Swapping residues in a nanobody against omega-amidase NIT2

The starting design is a 116-residue nanobody (VHH), modelled against the mammalian omega-amidase NIT2, where it sits across the ends of two helices and the loops that follow them. The structures are computed and the rankings come from predictions of the interface, so nothing here is a measured affinity.

Target sequence: MVLPGRAMATFRLALIQLQVSSIKSDNVTRACGLIREAATQGAQIVSLPECFNSPYGTKYFPEYAEKIPGESTQKLSEVAKECSVYLIGGSIPEEDAGKLYNTCAVFGPDGTLLVKYRKVSRECCKSHHLLRICSNVP

Starting nanobody: QVQLQESGGGLVQAGGSLRLSCAASGNTSSIHKMGWYRQAPGKEREFVAGILGKYTAYADSVKGRFTISRDNAKNTVYLQMNSLKPEDTAVYYCAAWLKPSLDVYWGQGTQVTVSS

Numbering runs sequentially along each chain, with no antibody scheme. In CDR1, the binder's H32 hydrogen bonds to the backbone of target E82 and rests on C83 and S84, while its K33 bonds to the backbone of target A39 and A43. CDR2 lays L52, Y55 and A57 along the target's helices. CDR3 puts W97 by target G42 and Q44, P100 by target P109, and L102 by target F11, Q44 and Y86. The framework joins in too, with Y37 and F47 meeting target Q41.

Each round makes one or more swaps in the incumbent, the best design so far, and is compared with it. Swaps always refer to the binder.

Round 1 is G50L, in CDR2, and it ranks far lower. The glycine only grazes target T40, and with leucine there the complex cannot be modelled with confidence. A glycine that makes little contact can still matter for the room it leaves, and the likely reading is that leucine crowds the spot where the target helix lies. The starting design remains the incumbent.

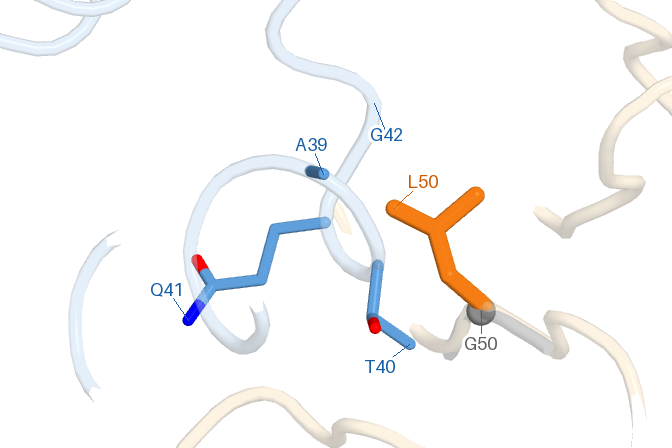
G50L laid onto the earlier pose near target A39, T40, Q41 and G42, with the old side chain in gray, the new one in orange and target residues in blue. The close-ups each come from a single predicted structure, whose polar contacts are dashed; the text goes by what most predictions agree on, which may be fewer bonds.

Round 2 tries K33V in CDR1, which ranks far lower and is dropped. The lysine hydrogen bonds to the backbone of target A39 and A43, where a helix ends. Helix ends of this kind expose carbonyl oxygens that suit a positively charged donor. Valine cannot offer that, but the variant has no reliable placement to inspect, so I can't say that the missing bonds are the cause.

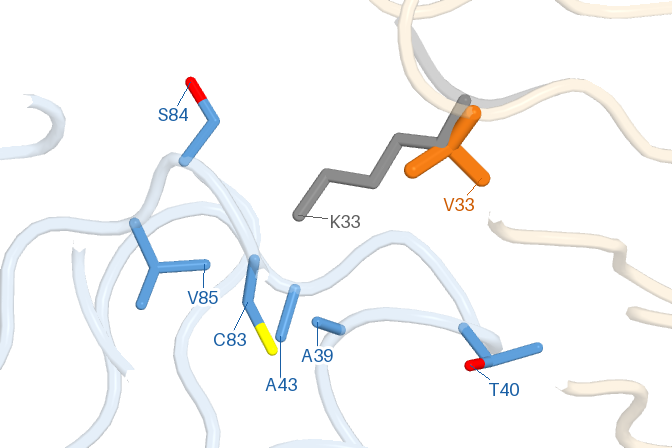
K33V with target A39, T40, A43, C83, S84 and V85.

With L52P in round 3, the design ranks far lower. This CDR2 leucine lies against target A39, T40 and C83, covering a small, mostly nonpolar patch between the two helices. The proline version yields no trustworthy complex. Proline has less reach and restricts the backbone, so it may both uncover the patch and distort the loop. Leucine stays.

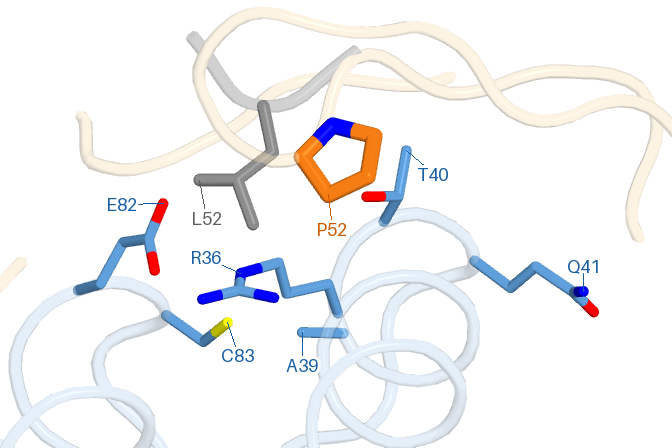
L52P laid onto the earlier pose, beside target R36, A39, T40, Q41, E82 and C83.

Round 4, I51Q, ranks about level with the incumbent. Isoleucine and glutamine each just brush target T40, which suggests that this CDR2 side chain has little to do with the interface. Binder H32 picks up a hydrogen bond to the backbone of target C83, without a matching rise in rank. The swap is not kept.

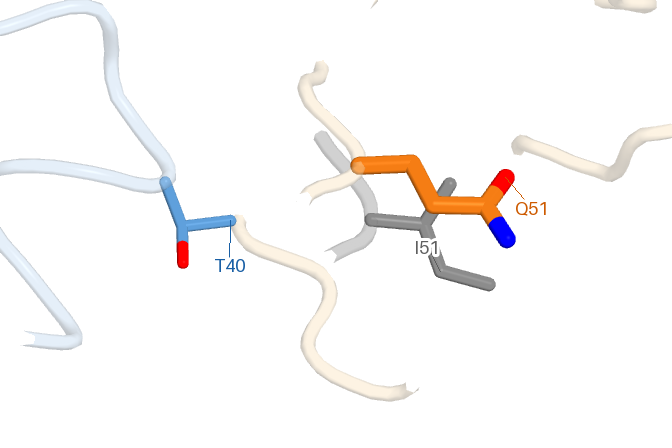
I51Q next to target T40.

A57Y comes in round 5 and ranks far lower. The CDR2 alanine sits directly against target T40, and the tyrosine variant has no dependable docked position. A methyl group can fit between closely apposed surfaces where an aromatic ring cannot, so crowding is a plausible explanation, much as at binder position 50. The alanine is retained.

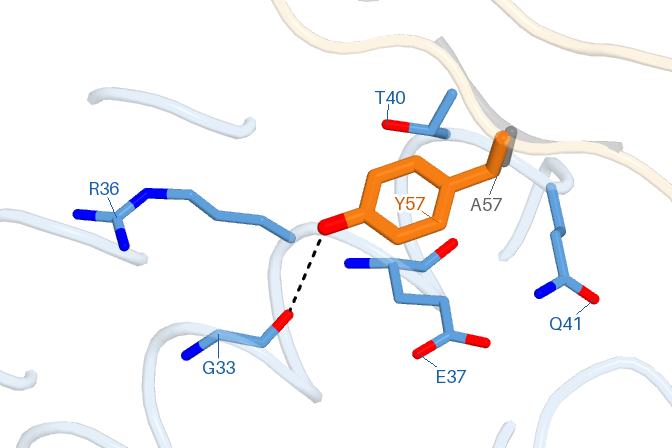
A57Y among target G33, R36, E37, T40 and Q41.

For round 6 the swap is Y55P, and the result ranks far lower. The CDR2 tyrosine leans on target R36 and hydrogen bonds to target E82, a natural pairing of a flat ring with an arginine and a hydroxyl with a carboxylate. With proline, the prediction finds no convincing arrangement. Losing those contacts and bending the loop could each be responsible. The starting design is still the incumbent.

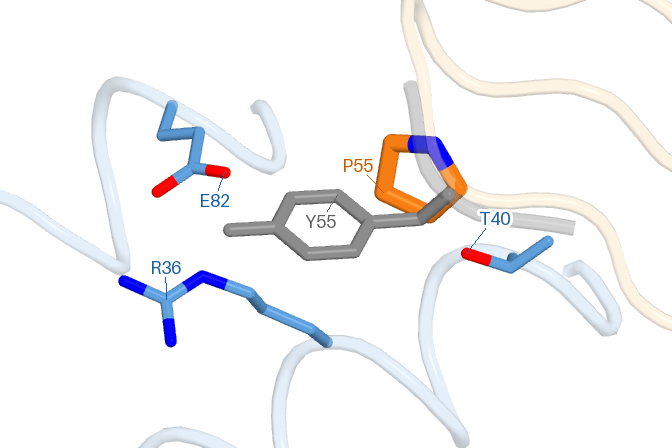
Y55P with target R36, T40 and E82.

Round 7 turns to CDR3 with P100N, which ranks higher. Proline only rests against target P109. Asparagine keeps that contact, hydrogen bonds to the backbone of target D110, and uses its own backbone to bond with target S84. Replacing proline frees a backbone NH and here adds a polar side chain, both of which seem to suit these target loops. P100N becomes the incumbent.

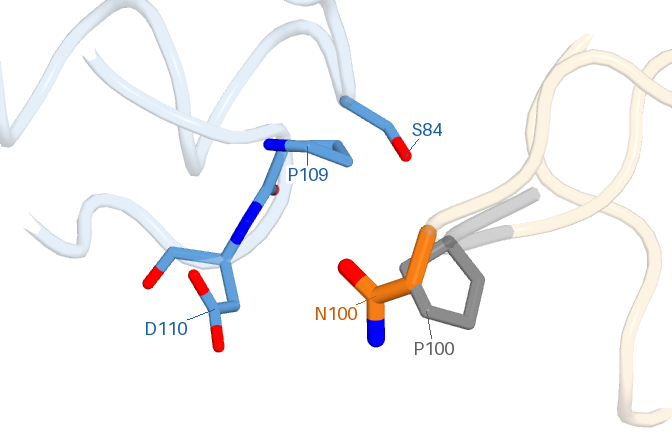
P100N beside target S84, P109 and D110.

L98H, in round 8, leaves the ranking essentially unchanged. Both leucine and histidine make only glancing contact with target S84, so this CDR3 position appears too peripheral for the change in chemistry to register. It is not carried forward.

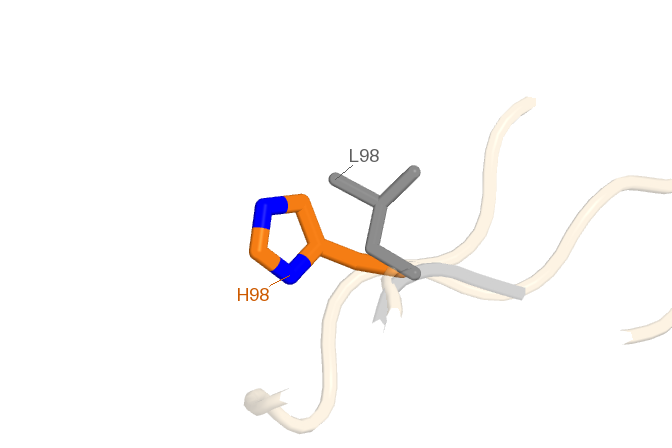
L98H with the old binder laid onto the new pose, and no target residue close enough to draw.

Round 9 tests T56Q in CDR2, and it too ranks about the same. Glutamine skims target T40 just as threonine does, and its extra length finds no new partner. Elsewhere, binder L102 settles against target F11, a contact it has in the starting model, to no evident benefit. The incumbent stands.

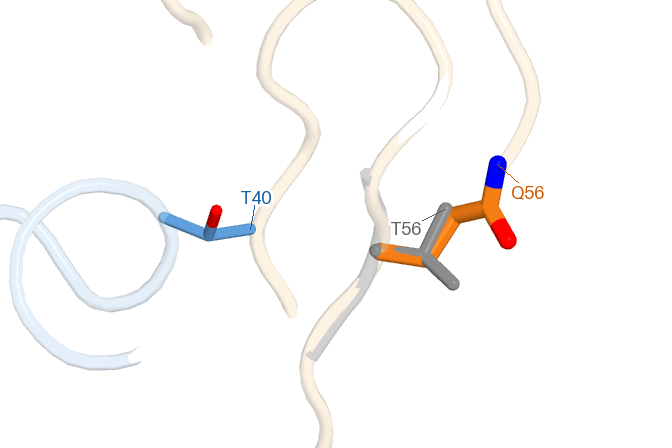
T56Q near target T40, with the old binder laid onto the new pose.

In round 10, L102E ranks lower. The CDR3 leucine lies against target Y86 and hydrogen bonds through its backbone to target Q44. Glutamate keeps the backbone bond but trades the nonpolar contact for a hydrogen bond to Y86, and the binder shifts on the target. A carboxylate is costly to take out of water, and the new bond probably does not make up for that or for the lost packing. Leucine is kept.

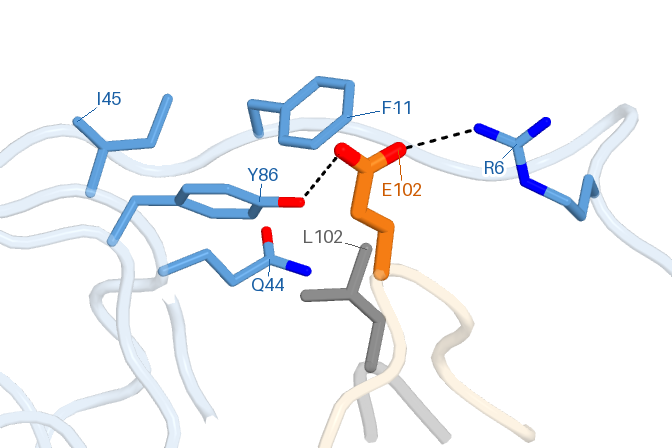
L102E with target R6, F11, Q44, I45 and Y86.

K99R, the round 11 swap, ranks on a par with the incumbent. Lysine and arginine carry the same charge, and at this CDR3 position neither does more than graze target S84. The binder moves somewhat and its L102 again meets target F11, but the design gains nothing and the swap is set aside.

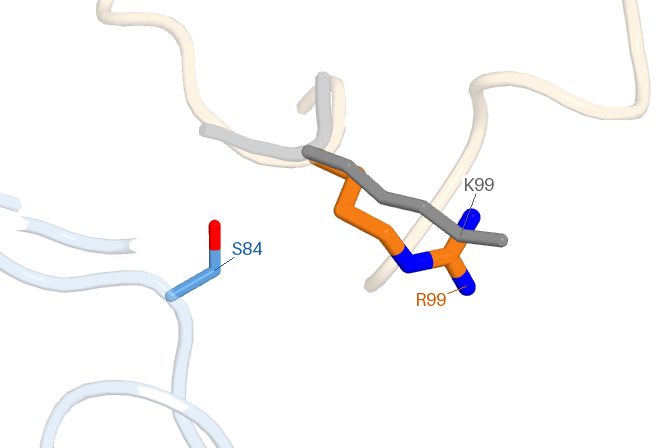
K99R beside target S84.

Round 12 puts K33T into CDR1, and the rank holds about steady. Threonine gives up lysine's hydrogen bonds to the backbone of target A39 and A43, leaving only faint contact with A39 and T40. Those bonds are evidently dispensable in this design, so their loss is a poor explanation for K33V. Valine and threonine are close in shape, and the contacts don't explain the gap between them. The hydroxyl could matter, as could the N100 that only this variant carries. Lysine stays for now.

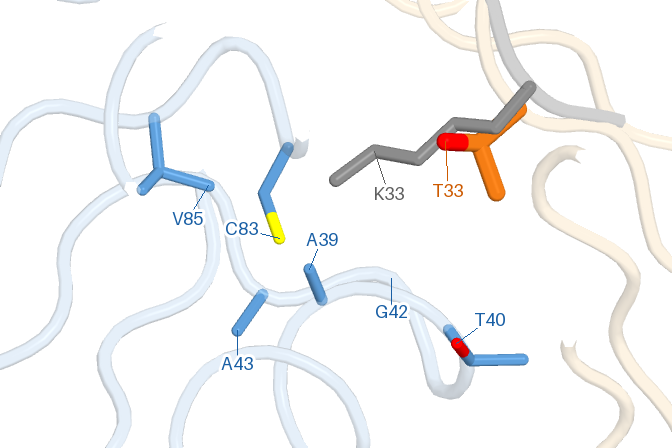
K33T with target A39, T40, G42, A43, C83 and V85.

S101T in round 13 ranks much the same as the incumbent. The CDR3 serine is just within reach of target P109, and threonine has no consistent contact with the target at all. There seems to be little here to gain or lose, and the P100N design continues.

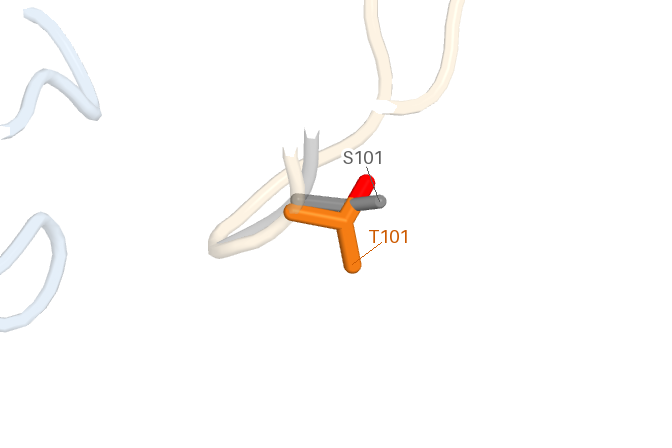
S101T with the old binder laid onto the new pose, and no target residue near enough to show.

Round 14 is L52I, which ranks lower. Isoleucine still lies against target A39 and T40 but loses leucine's contact with target C83. The two side chains have the same atoms and differ in where they branch, so shape seems to count as well as hydrophobicity. Along with the proline result, this suggests that the position needs to reach both helices. The swap is rejected.

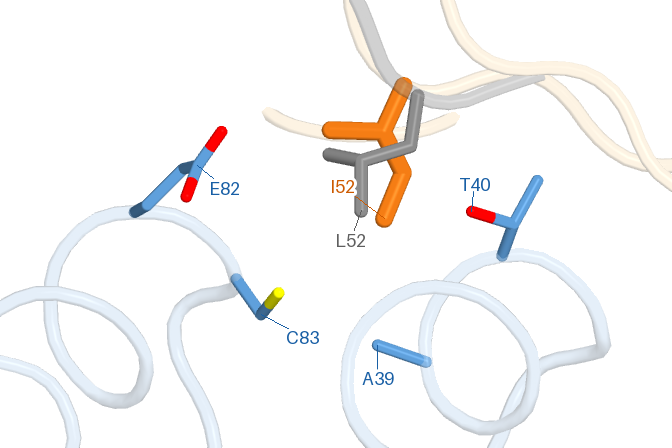
L52I beside target A39, T40, E82 and C83.

Round 15 brings W97F in CDR3, and it ranks higher. Tryptophan rests against target G42 and Q44 and hydrogen bonds to the G42 backbone. Phenylalanine cannot make that bond, but it keeps both packing contacts and adds target R12, while binder L102 meets target F11. The smaller ring may simply fit better against this loop. The new incumbent carries W97F+P100N.

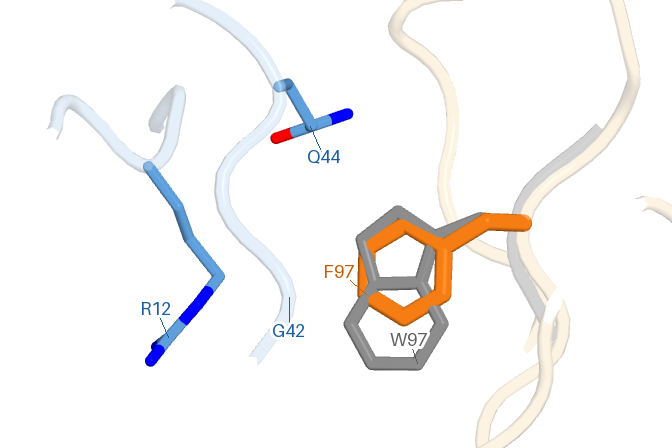
W97F with target R12, G42 and Q44.

Round 16 combines K33R+L98I+S101T, and the combination ranks higher. Arginine keeps lysine's hydrogen bonds to the backbone of target A39 and A43 and adds one to the backbone of C83, though it gives up a contact with G42. In CDR3, I98 brushes target S84 as leucine did, and position 101 moves its faint contact from target Q44 to P109. Binder Y55 loses its hydrogen bond to target E82.

Arginine's broad, positively charged tip is well suited to bridging two helix ends, which makes it a tempting explanation. But the swaps arrive together, and only S101T has been tried alone, with no effect in an earlier incumbent, so none can take the credit. All three are carried forward.

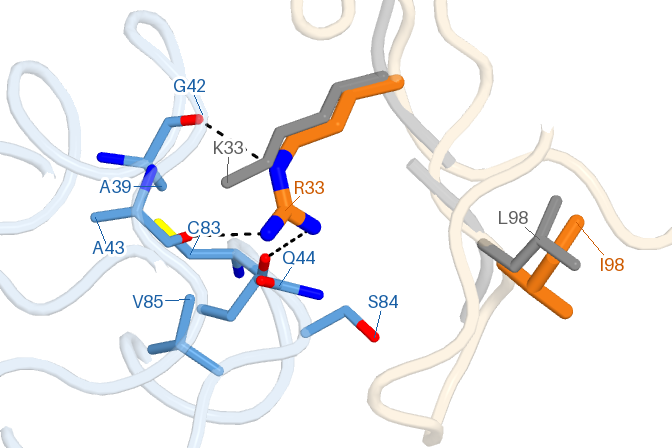
K33R and L98I with target A39, G42, A43, Q44, C83, S84 and V85.

I51V+K99V+L102H, in round 17, ranks far lower. The valines make the same marginal contacts as the residues they replace, with target T40 and S84 respectively. Histidine keeps the backbone bond to target Q44 but loses leucine's contact with Y86. Binder R33 also loses its bond to the target C83 backbone, while coming to rest against A39. The lost Y86 contact fits the L102E result, but the valines could be affecting loop shape, and the drop can't be assigned to one swap. None is kept.

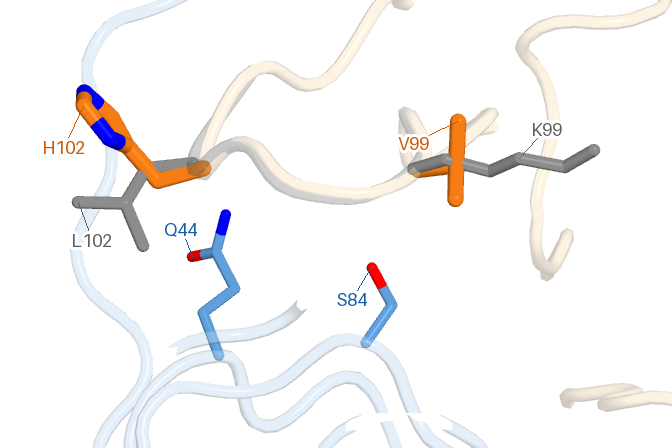
L102H and K99V near target Q44 and S84, with the old binder laid onto the new pose.

Round 18 tries L102Q alone, and it ranks lower. Glutamine keeps the backbone bond to target Q44 and the contact with Y86, and adds side-chain hydrogen bonding and packing with Q44. Elsewhere, binder N100 gains contact with target D110, and binder R33 meets target A39 but again loses its bond to the C83 backbone. Extra contacts need not mean a higher rank. Since every polar replacement at 102 appears in a lower-ranked design, I infer that the spot beside target Y86 prefers a nonpolar side chain. The incumbent holds.

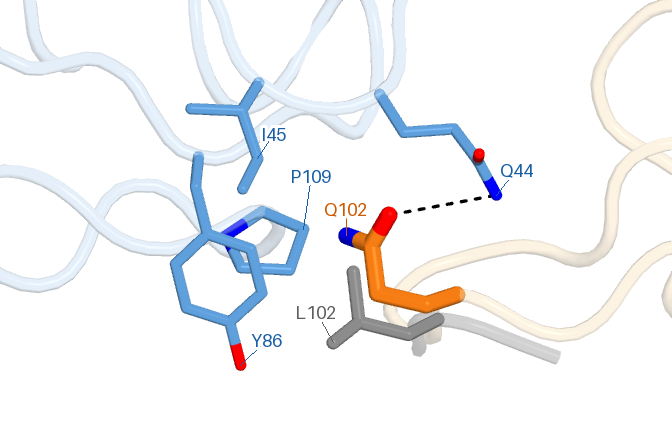
L102Q with target Q44, I45, Y86 and P109.

The best design overall is the one from round 16, carrying K33R+W97F+L98I+P100N+S101T. It ranks far higher than the start, and its interface is predicted with confidence.

Final nanobody: QVQLQESGGGLVQAGGSLRLSCAASGNTSSIHRMGWYRQAPGKEREFVAGILGKYTAYADSVKGRFTISRDNAKNTVYLQMNSLKPEDTAVYYCAAFIKNTLDVYWGQGTQVTVSS

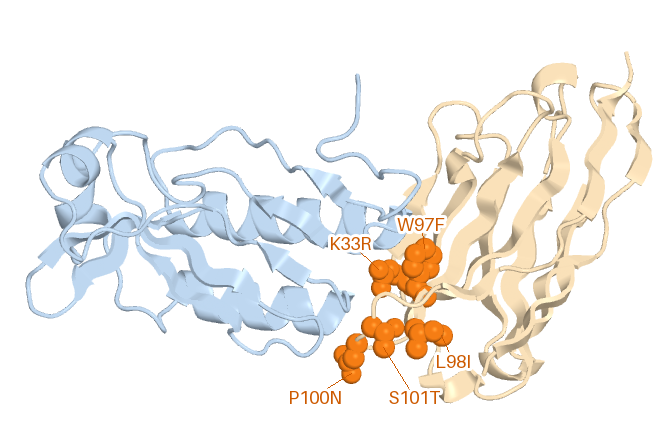
The whole final complex, with the target in pale blue, the binder in pale orange and side chains that differ from the start as orange spheres.

Against this target, the predictions favor a close fit along the helices. That means binder L52 spanning target A39, T40 and C83, binder Y55 against target R36, and small residues at binder 50 and 57 beside target T40. At the helix ends, the best design has H32 bonding to the backbone of target E82 and R33 bonding to that of target A39, A43 and C83, although threonine is tolerated at 33. Framework Y37 and F47 hold target Q41 throughout the change from first design to best.

In CDR3, the predictions favor phenylalanine over tryptophan at 97, against target G42 and Q44, and asparagine over proline at 100, where the binder's backbone bonds to target S84. They favor leucine at 102, beside target Y86 and with its backbone bonded to target Q44. Binder positions 51, 56, 98, 99 and 101 are marginal and indifferent to the single swaps tried. The changes they argue against are bulk at 50 or 57, proline at 52 or 55, isoleucine at 52, valine at 33, and polar or charged side chains at 102.